Designing a minibinder against a NifU family protein

The target is the SUF system NifU family Fe-S cluster assembly protein from an Opitutae bacterium, or possibly one domain of it.

Target sequence: MIDTPKDLYDGVILDHSKEPRNFGPLTNPSHYADGRNPICGDEIAVFLQTKGDAFSAFAFSGQGCAISKASASLMTEDLRNRPTEQAKERAIEILQALGQEVNGDPFERYGDLGALTAVRRYPARLKCATLAWHTFLAALAGEATASTEKPK

Starting binder sequence: QNLDFEDPEDMRRFVRELRRRLERGEQEDPVEAVAAVAKDLGGESREKFRFFFLGMRPDELERFIANYQ

A model of the two together, with the target as the first chain:
Amino acid sequence: MIDTPKDLYDGVILDHSKEPRNFGPLTNPSHYADGRNPICGDEIAVFLQTKGDAFSAFAFSGQGCAISKASASLMTEDLRNRPTEQAKERAIEILQALGQEVNGDPFERYGDLGALTAVRRYPARLKCATLAWHTFLAALAGEATASTEKPK
Amino acid sequence: QNLDFEDPEDMRRFVRELRRRLERGEQEDPVEAVAAVAKDLGGESREKFRFFFLGMRPDELERFIANYQ
Repeated sequence: MIDTPKDLYDGVILDHSKEPRNFGPLTNPSHYADGRNPICGDEIAVFLQTKGDAFSAFAFSGQGCAISKASASLMTEDLRNRPTEQAKERAIEILQALGQEVNGDPFERYGDLGALTAVRRYPARLKCATLAWHTFLAALAGEATASTEKPK
Repeated sequence: QNLDFEDPEDMRRFVRELRRRLERGEQEDPVEAVAAVAKDLGGESREKFRFFFLGMRPDELERFIANYQ
């Protein structure tokens, strides 16, 4: 084997921040939430349209750092083709994984989402990576807002 | 934060390289320049460099690169 090791998350984060998937607001969403990270000023809005137990549309918009934008883009691709309850369970799983040490190759376990797992070693940026996922859960729960910051 | 501000000379070198790449048109925007410089770093330095710069909003990143002293 002579494949050169490569830092996969350099390419994944750049791609998803520069060409975000499912980017742009939806008109008349069935679920919506606006999430914010008051520390860095990132804002992500999540727009969902449901049809039965499936998403008929899944989009995001906002202003944020490359990490938060890439996280949102990756989230829409990971969740949009899952049944709504499975997407909810998946988002909870991913939020837990981003906050935990993970043994082994994160790309083997999480695919492109593995690009985000190093964030747990940089806690100041953890909220950049988790903002979109909290916002999705808020939108699906019928809550208009989400925040990554707890006052101390 | 996990960022290392103990070596301001290293930061000045990185910002100077980012400026140089952008001024020469090697990358279209600061996020691409950050990604390009990060590829030349190893291990922990690459991760630190990436998460420090890519965790800034685009307008913050532009101002930081332009004005860091």

All structures here are computed, and each outcome is a prediction based on the modelled interface, not a measurement.

Problem. What does M56V, in the loop after the binder's third helix, do to the starting design?

Solution. The mutant is predicted to bind worse. M56 only grazes the target's C65, A66 and R125, yet with valine there the binder has no reliable placement. Such light contacts do not explain the loss.

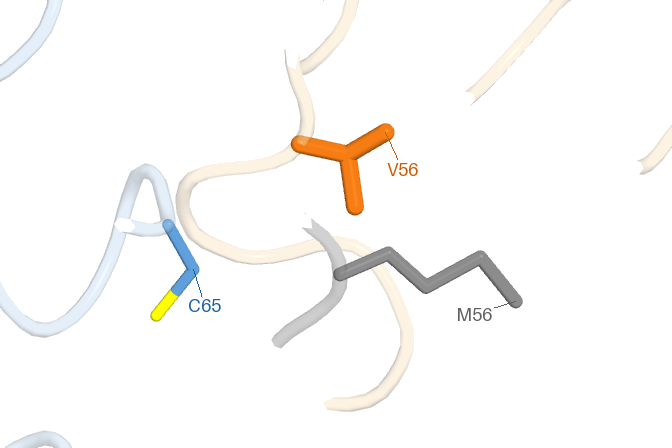
M56V is overlaid on the earlier pose near target C65, with the old side chain gray, the new one orange and target residues blue. These views use one predicted model apiece and draw its polar contacts as dashes; the description keeps to bonds found in a majority of the models.

Problem. Next door, at the end of the third helix, what follows from G55S?

Solution. The modelled interaction gets weaker. G55 lies lightly against the target's C65, I67, R125 and C128, and the serine mutant cannot be placed with confidence. There may be no room for even a small side chain.

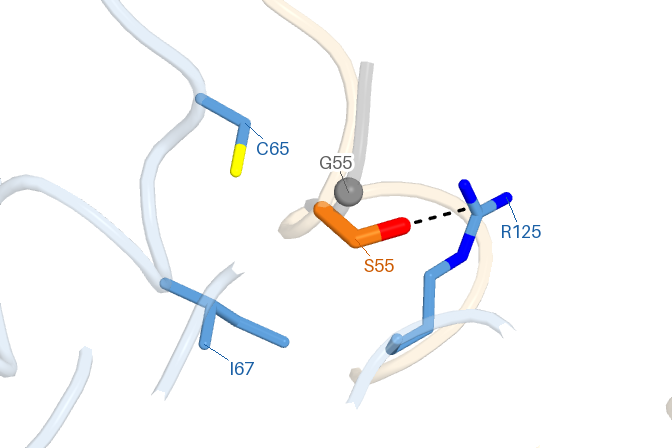
G55S is shown with target C65, I67 and R125.

Problem. How does L3Y, in the binder's N-terminal loop, fare?

Solution. Predicted binding is about the same. Neither leucine nor tyrosine keeps a lasting contact with the target, so the starting sequence remains the working design.

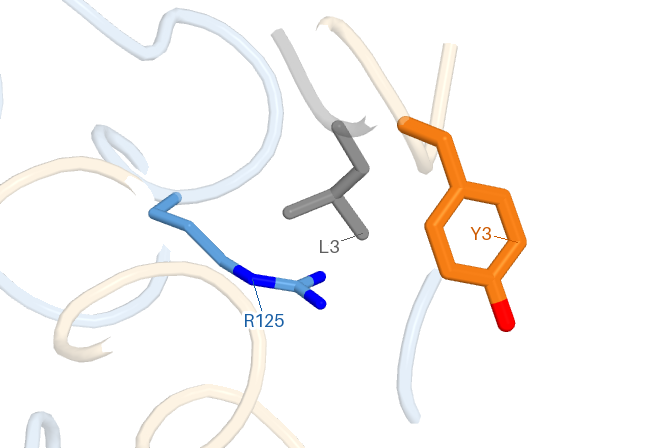
L3Y is shown with target R125.

Problem. What about N2M, in the same loop?

Solution. The prediction hardly moves. The polar asparagine has no stable partner on the target, and the hydrophobic methionine finds none either.

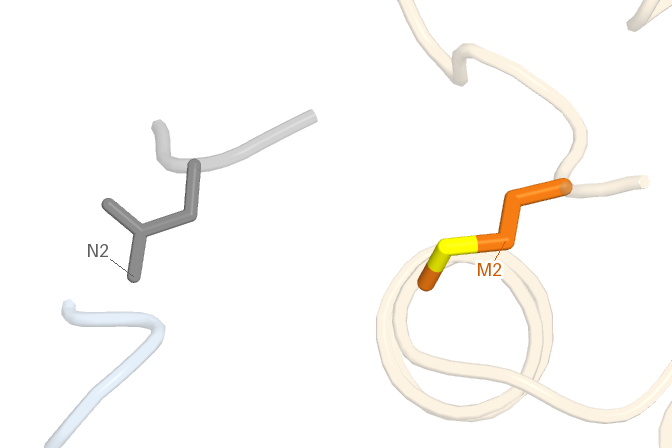
N2M is shown in overlay, with no target residue near enough to draw.

Problem. R46E reverses a charge in the binder's third helix. What is the effect?

Solution. There is no clear predicted change. R46 brushes the target's D7 and D10. Glutamate instead rests against the target's K6 and forms a salt bridge with it, but also lies near the negative D10. Attraction and repulsion may cancel, and the working design keeps R46.

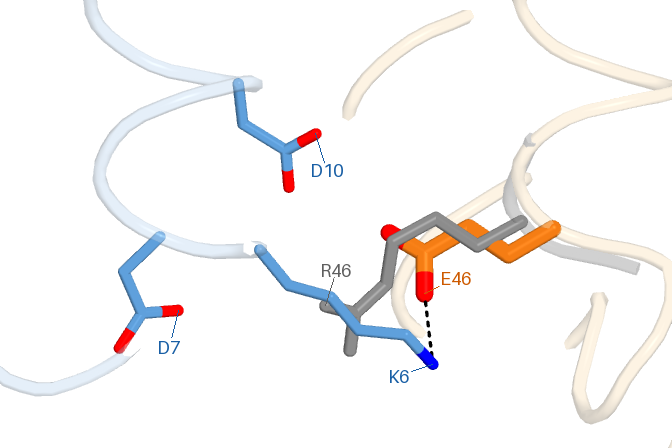
R46E is shown with target K6, D7 and D10.

Problem. What happens when N2F puts an aromatic ring in the N-terminal loop?

Solution. The modelled interaction stays about level. Unlike asparagine, phenylalanine settles against the target's A124 and R125, but a new contact need not bring a benefit. The edit is not kept.

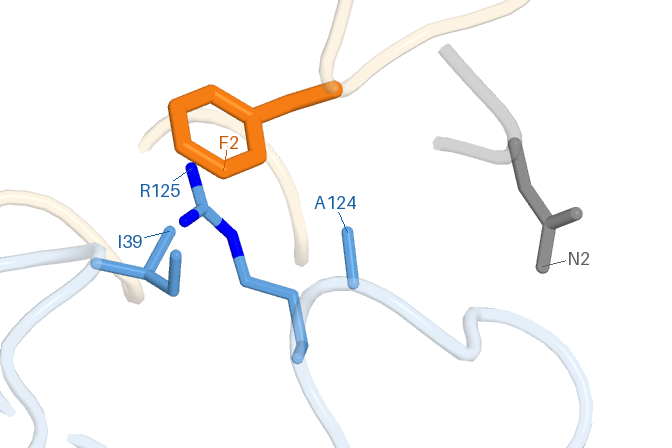
N2F is shown in overlay with target I39, A124 and R125.

Problem. How does the loop after the third helix respond to M56W?

Solution. This is a predicted loss. Methionine's light touch on the target's C65, A66 and R125 gives way to an uncertain binding position. Since both branched valine and bulky tryptophan lose here, the loop may need a slim, flexible side chain.

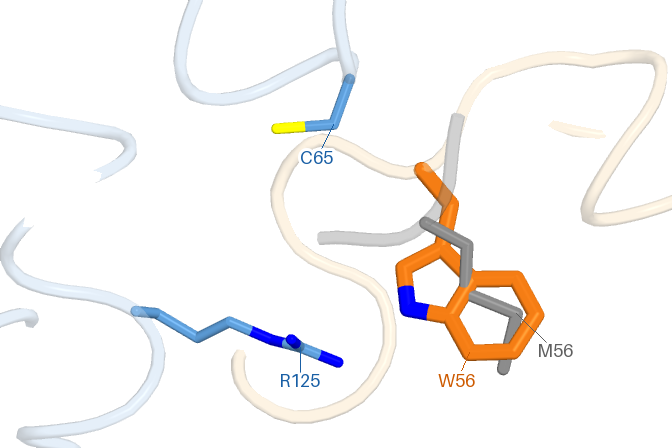
M56W is overlaid on the earlier pose near target C65 and R125.

Problem. What does V31M do in the binder's second helix?

Solution. The mutant is expected to bind worse. V31 nestles against the target's A66, whereas the methionine mutant yields no dependable arrangement. The longer side chain may overfill a space that suits compact valine.

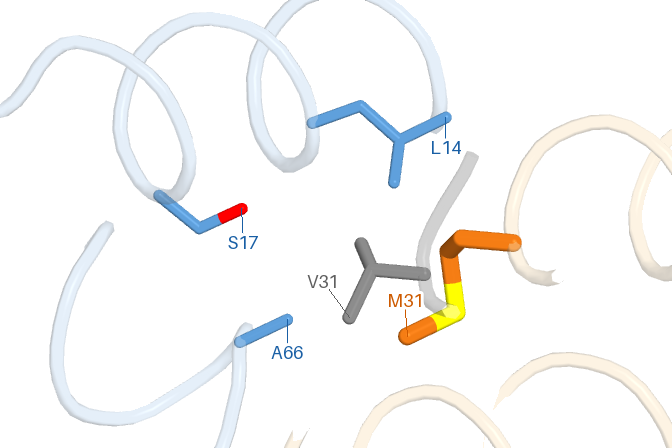
V31M is shown with target L14, S17 and A66.

Problem. K48R exchanges one positive side chain for another in the third helix. Does it matter?

Solution. Predicted binding is essentially unchanged. Both long, flexible residues just skim the target's Y122, and the working design retains lysine.

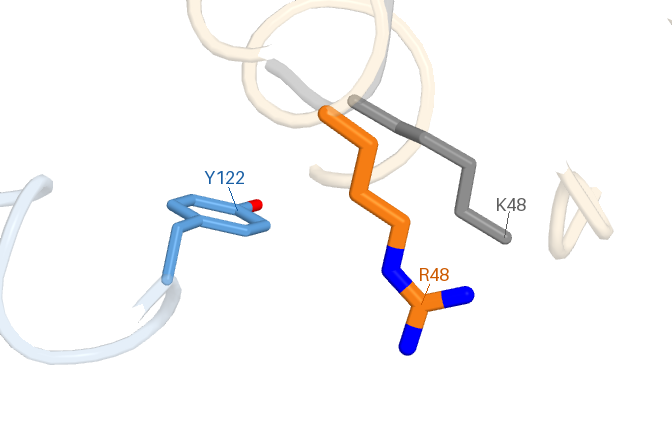
K48R is shown with target Y122.

Problem. What comes of A35V, in the second helix?

Solution. The modelled interaction gets stronger. A35 rests on the target's L14, and valine keeps that contact while also reaching the target's D10. Elsewhere, the binder's F5 and F52 come to lie against the target's Y122. The added methyl groups probably fill a small gap, and this mutant becomes the working design.

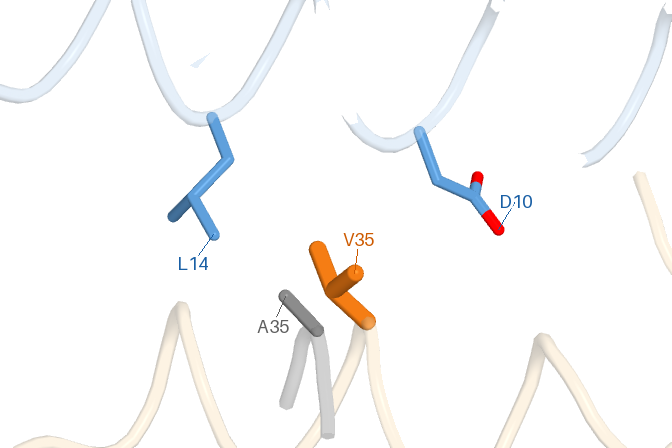
A35V is shown with target D10 and L14.

Problem. With V35 in place, what does P58E do at the start of the fourth helix?

Solution. The result is a predicted loss. P58 scarcely meets the target's G64, while glutamate makes a salt bridge with the target's K69. However, the binder's F5, E32 and F51 lose their packing against the target's Y122, K18 and I13, respectively. Rigid proline may help hold the binder's shape, and the working design keeps it.

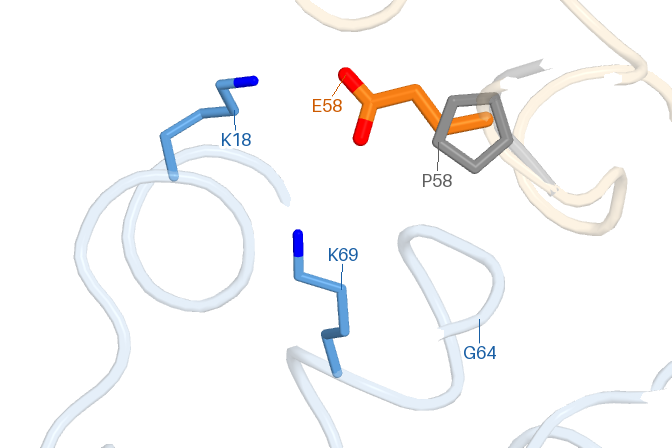
P58E is shown with target K18, G64 and K69.

Problem. R50D reverses a charge in the third helix. How does this mutant compare?

Solution. It is predicted to bind far better. R50 lies against the target's D10 and forms a salt bridge with it. Aspartate gives up that bridge and stays against D10 despite the like charge, but it also packs on the target's Y9 and hydrogen bonds to it.

The effects spread. The binder's E47 now leans on the target's Y9 and hydrogen bonds to its Y122, and the binder's E28 pairs with the target's K18. Meanwhile, the binder's F5 and F52 leave Y122, and its F51 leaves the target's I13. The shorter side chain may let the helix seat better around Y9, outweighing these costs. The working design now carries V35 and D50.

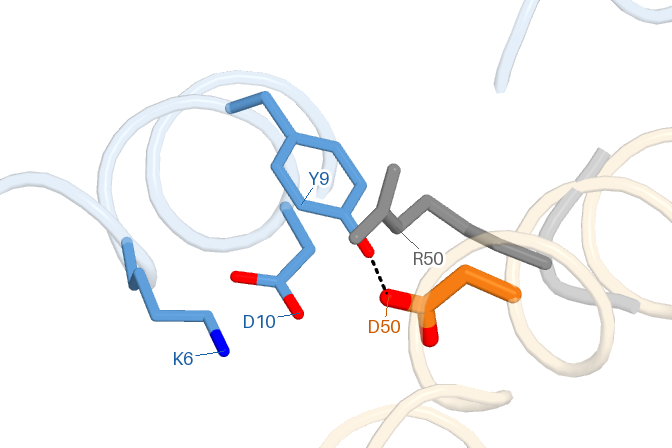
R50D is shown with target K6, Y9 and D10.

Problem. What is the effect of R57G, in the loop before the fourth helix?

Solution. The modelled interaction gets much weaker. R57 hydrogen bonds to the backbone of the target's G41, and with glycine the binder has no trustworthy position. Removing that anchor and loosening the loop could both contribute.

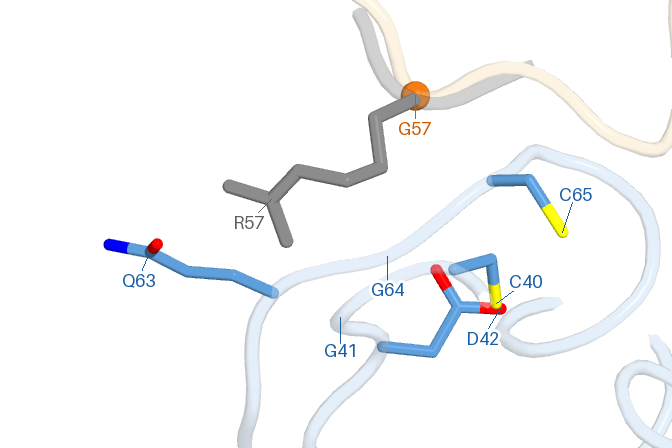
R57G is overlaid on the earlier pose near target C40, G41, D42, Q63, G64 and C65.

Problem. F51Y adds a hydroxyl to a ring in the third helix. What follows?

Solution. The predicted loss is large. F51 sits among the target's Y9, I67, A118, V119 and Y122, with a backbone hydrogen bond to the target's R125. Tyrosine keeps most of this, trades Y9 for the target's I13, and hydrogen bonds to the backbone of the target's A115. The binder's R46 also meets the target's K6.

But the binder's E47 and D50 no longer pack on Y9, and its E28 loses the salt bridge to the target's K18. Fitting a hydroxyl into this largely hydrophobic pocket seems to disturb the arrangement around Y9. F51 stays.

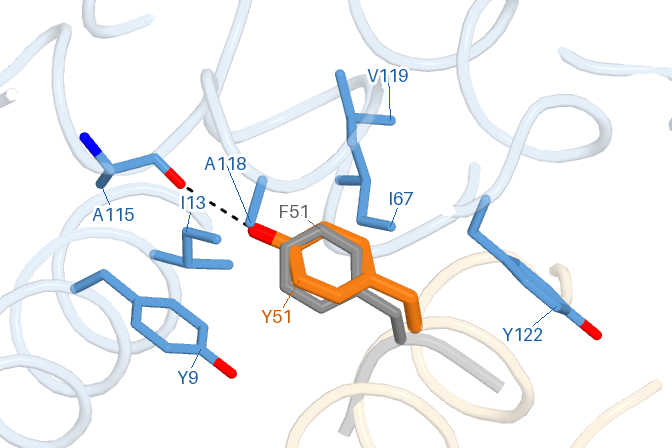
F51Y is shown with target Y9, I13, I67, A115, A118, V119 and Y122.

Problem. Back in the second helix, how does V35F fare?

Solution. The mutant is predicted to bind worse. The ring keeps valine's contacts with the target's D10 and L14 and adds its Y9 and I13, while the binder's R57 meets the target's G64. Yet the binder's E32 stops packing on the target's K18, and its D50 moves off D10, losing packing as well as the nearby like charge. The bulk may push neighbouring residues out of place.

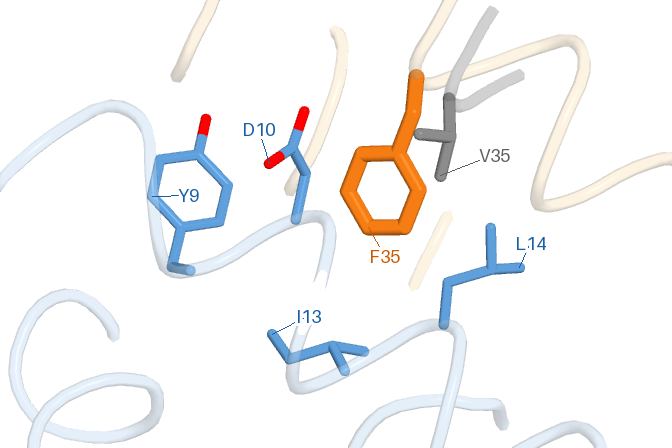
V35F is shown with target Y9, D10, I13 and L14.

Problem. What does K48I do in the third helix?

Solution. Predicted binding is much worse. In the working design K48 lies against the target's Y122, but the isoleucine mutant cannot be positioned reliably. Arginine was tolerated earlier, so this position may need a long, positive side chain.

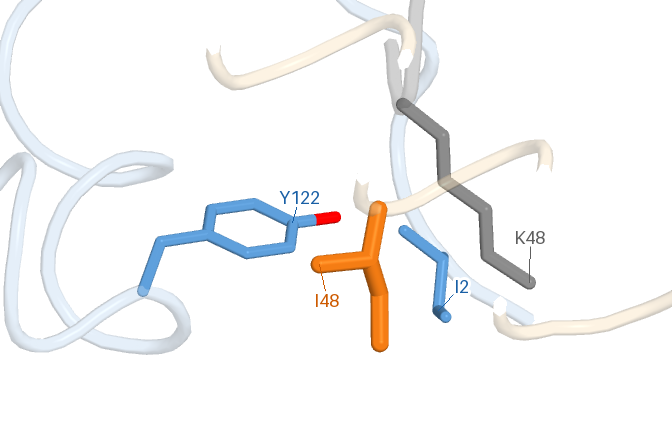
K48I is shown with target I2 and Y122.

Problem. And what about V35L, in the second helix?

Solution. The modelled interaction weakens. Leucine touches the target's D10 and L14 just as valine does, but the binder's D50 again loses its packing on D10. With alanine, leucine and phenylalanine all behind valine, the likely lesson is a narrow size preference.

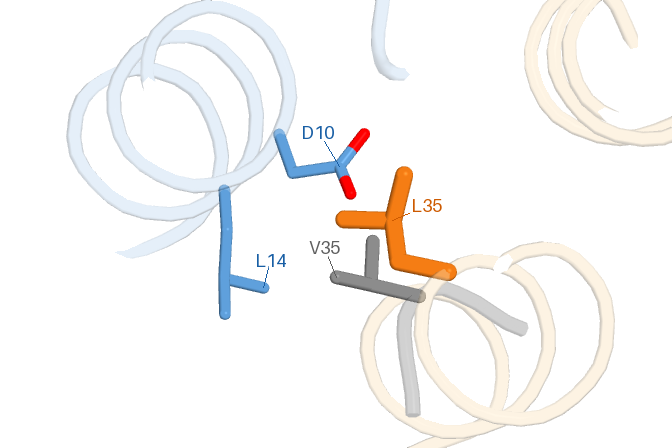
V35L is shown with target D10 and L14.

The best design overall carries A35V and R50D. It is predicted to bind far better than the start, with a confidently modelled interface.

Final binder sequence: QNLDFEDPEDMRRFVRELRRRLERGEQEDPVEAVVAVAKDLGGESREKFDFFFLGMRPDELERFIANYQ

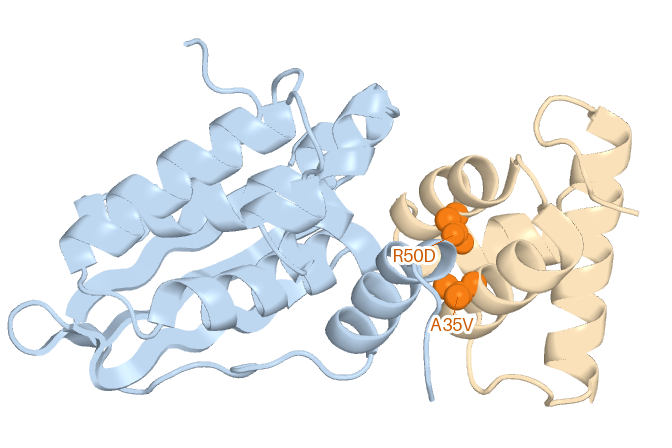
The final complex shows the target in pale blue and the binder in pale orange, with the changed side chains, V35 and D50, as orange spheres.

What does this target want from a binder? The predictions favor phenylalanine at binder position 51, in the pocket formed by the target's Y9, I67, A118, V119 and Y122. They favor compact valines at 31, against the target's A66, and at 35, against its D10 and L14. The binder's L54, never varied, adds packing and backbone hydrogen bonds to the target's A66 and I67.

Around this core, the predictions favor aspartate at binder position 50 to engage the target's Y9, a long positive residue at 48 beside its Y122, and arginine at 57 to reach its G41 backbone. The final model also pairs the binder's E28 and E32 with the target's K18, E47 with its R121, and K39 and R46 with its D7, though these bridges are not individually shown to be necessary.

The predictions argue against a hydroxyl on the ring at binder position 51, anything larger than valine at 31 or 35, and the replacements tried for the binder's K48, G55, M56, R57 and P58. The edits at positions 2 and 3 offer little, and a new salt bridge or hydrogen bond is no predicted bargain when it unsettles the packing around it.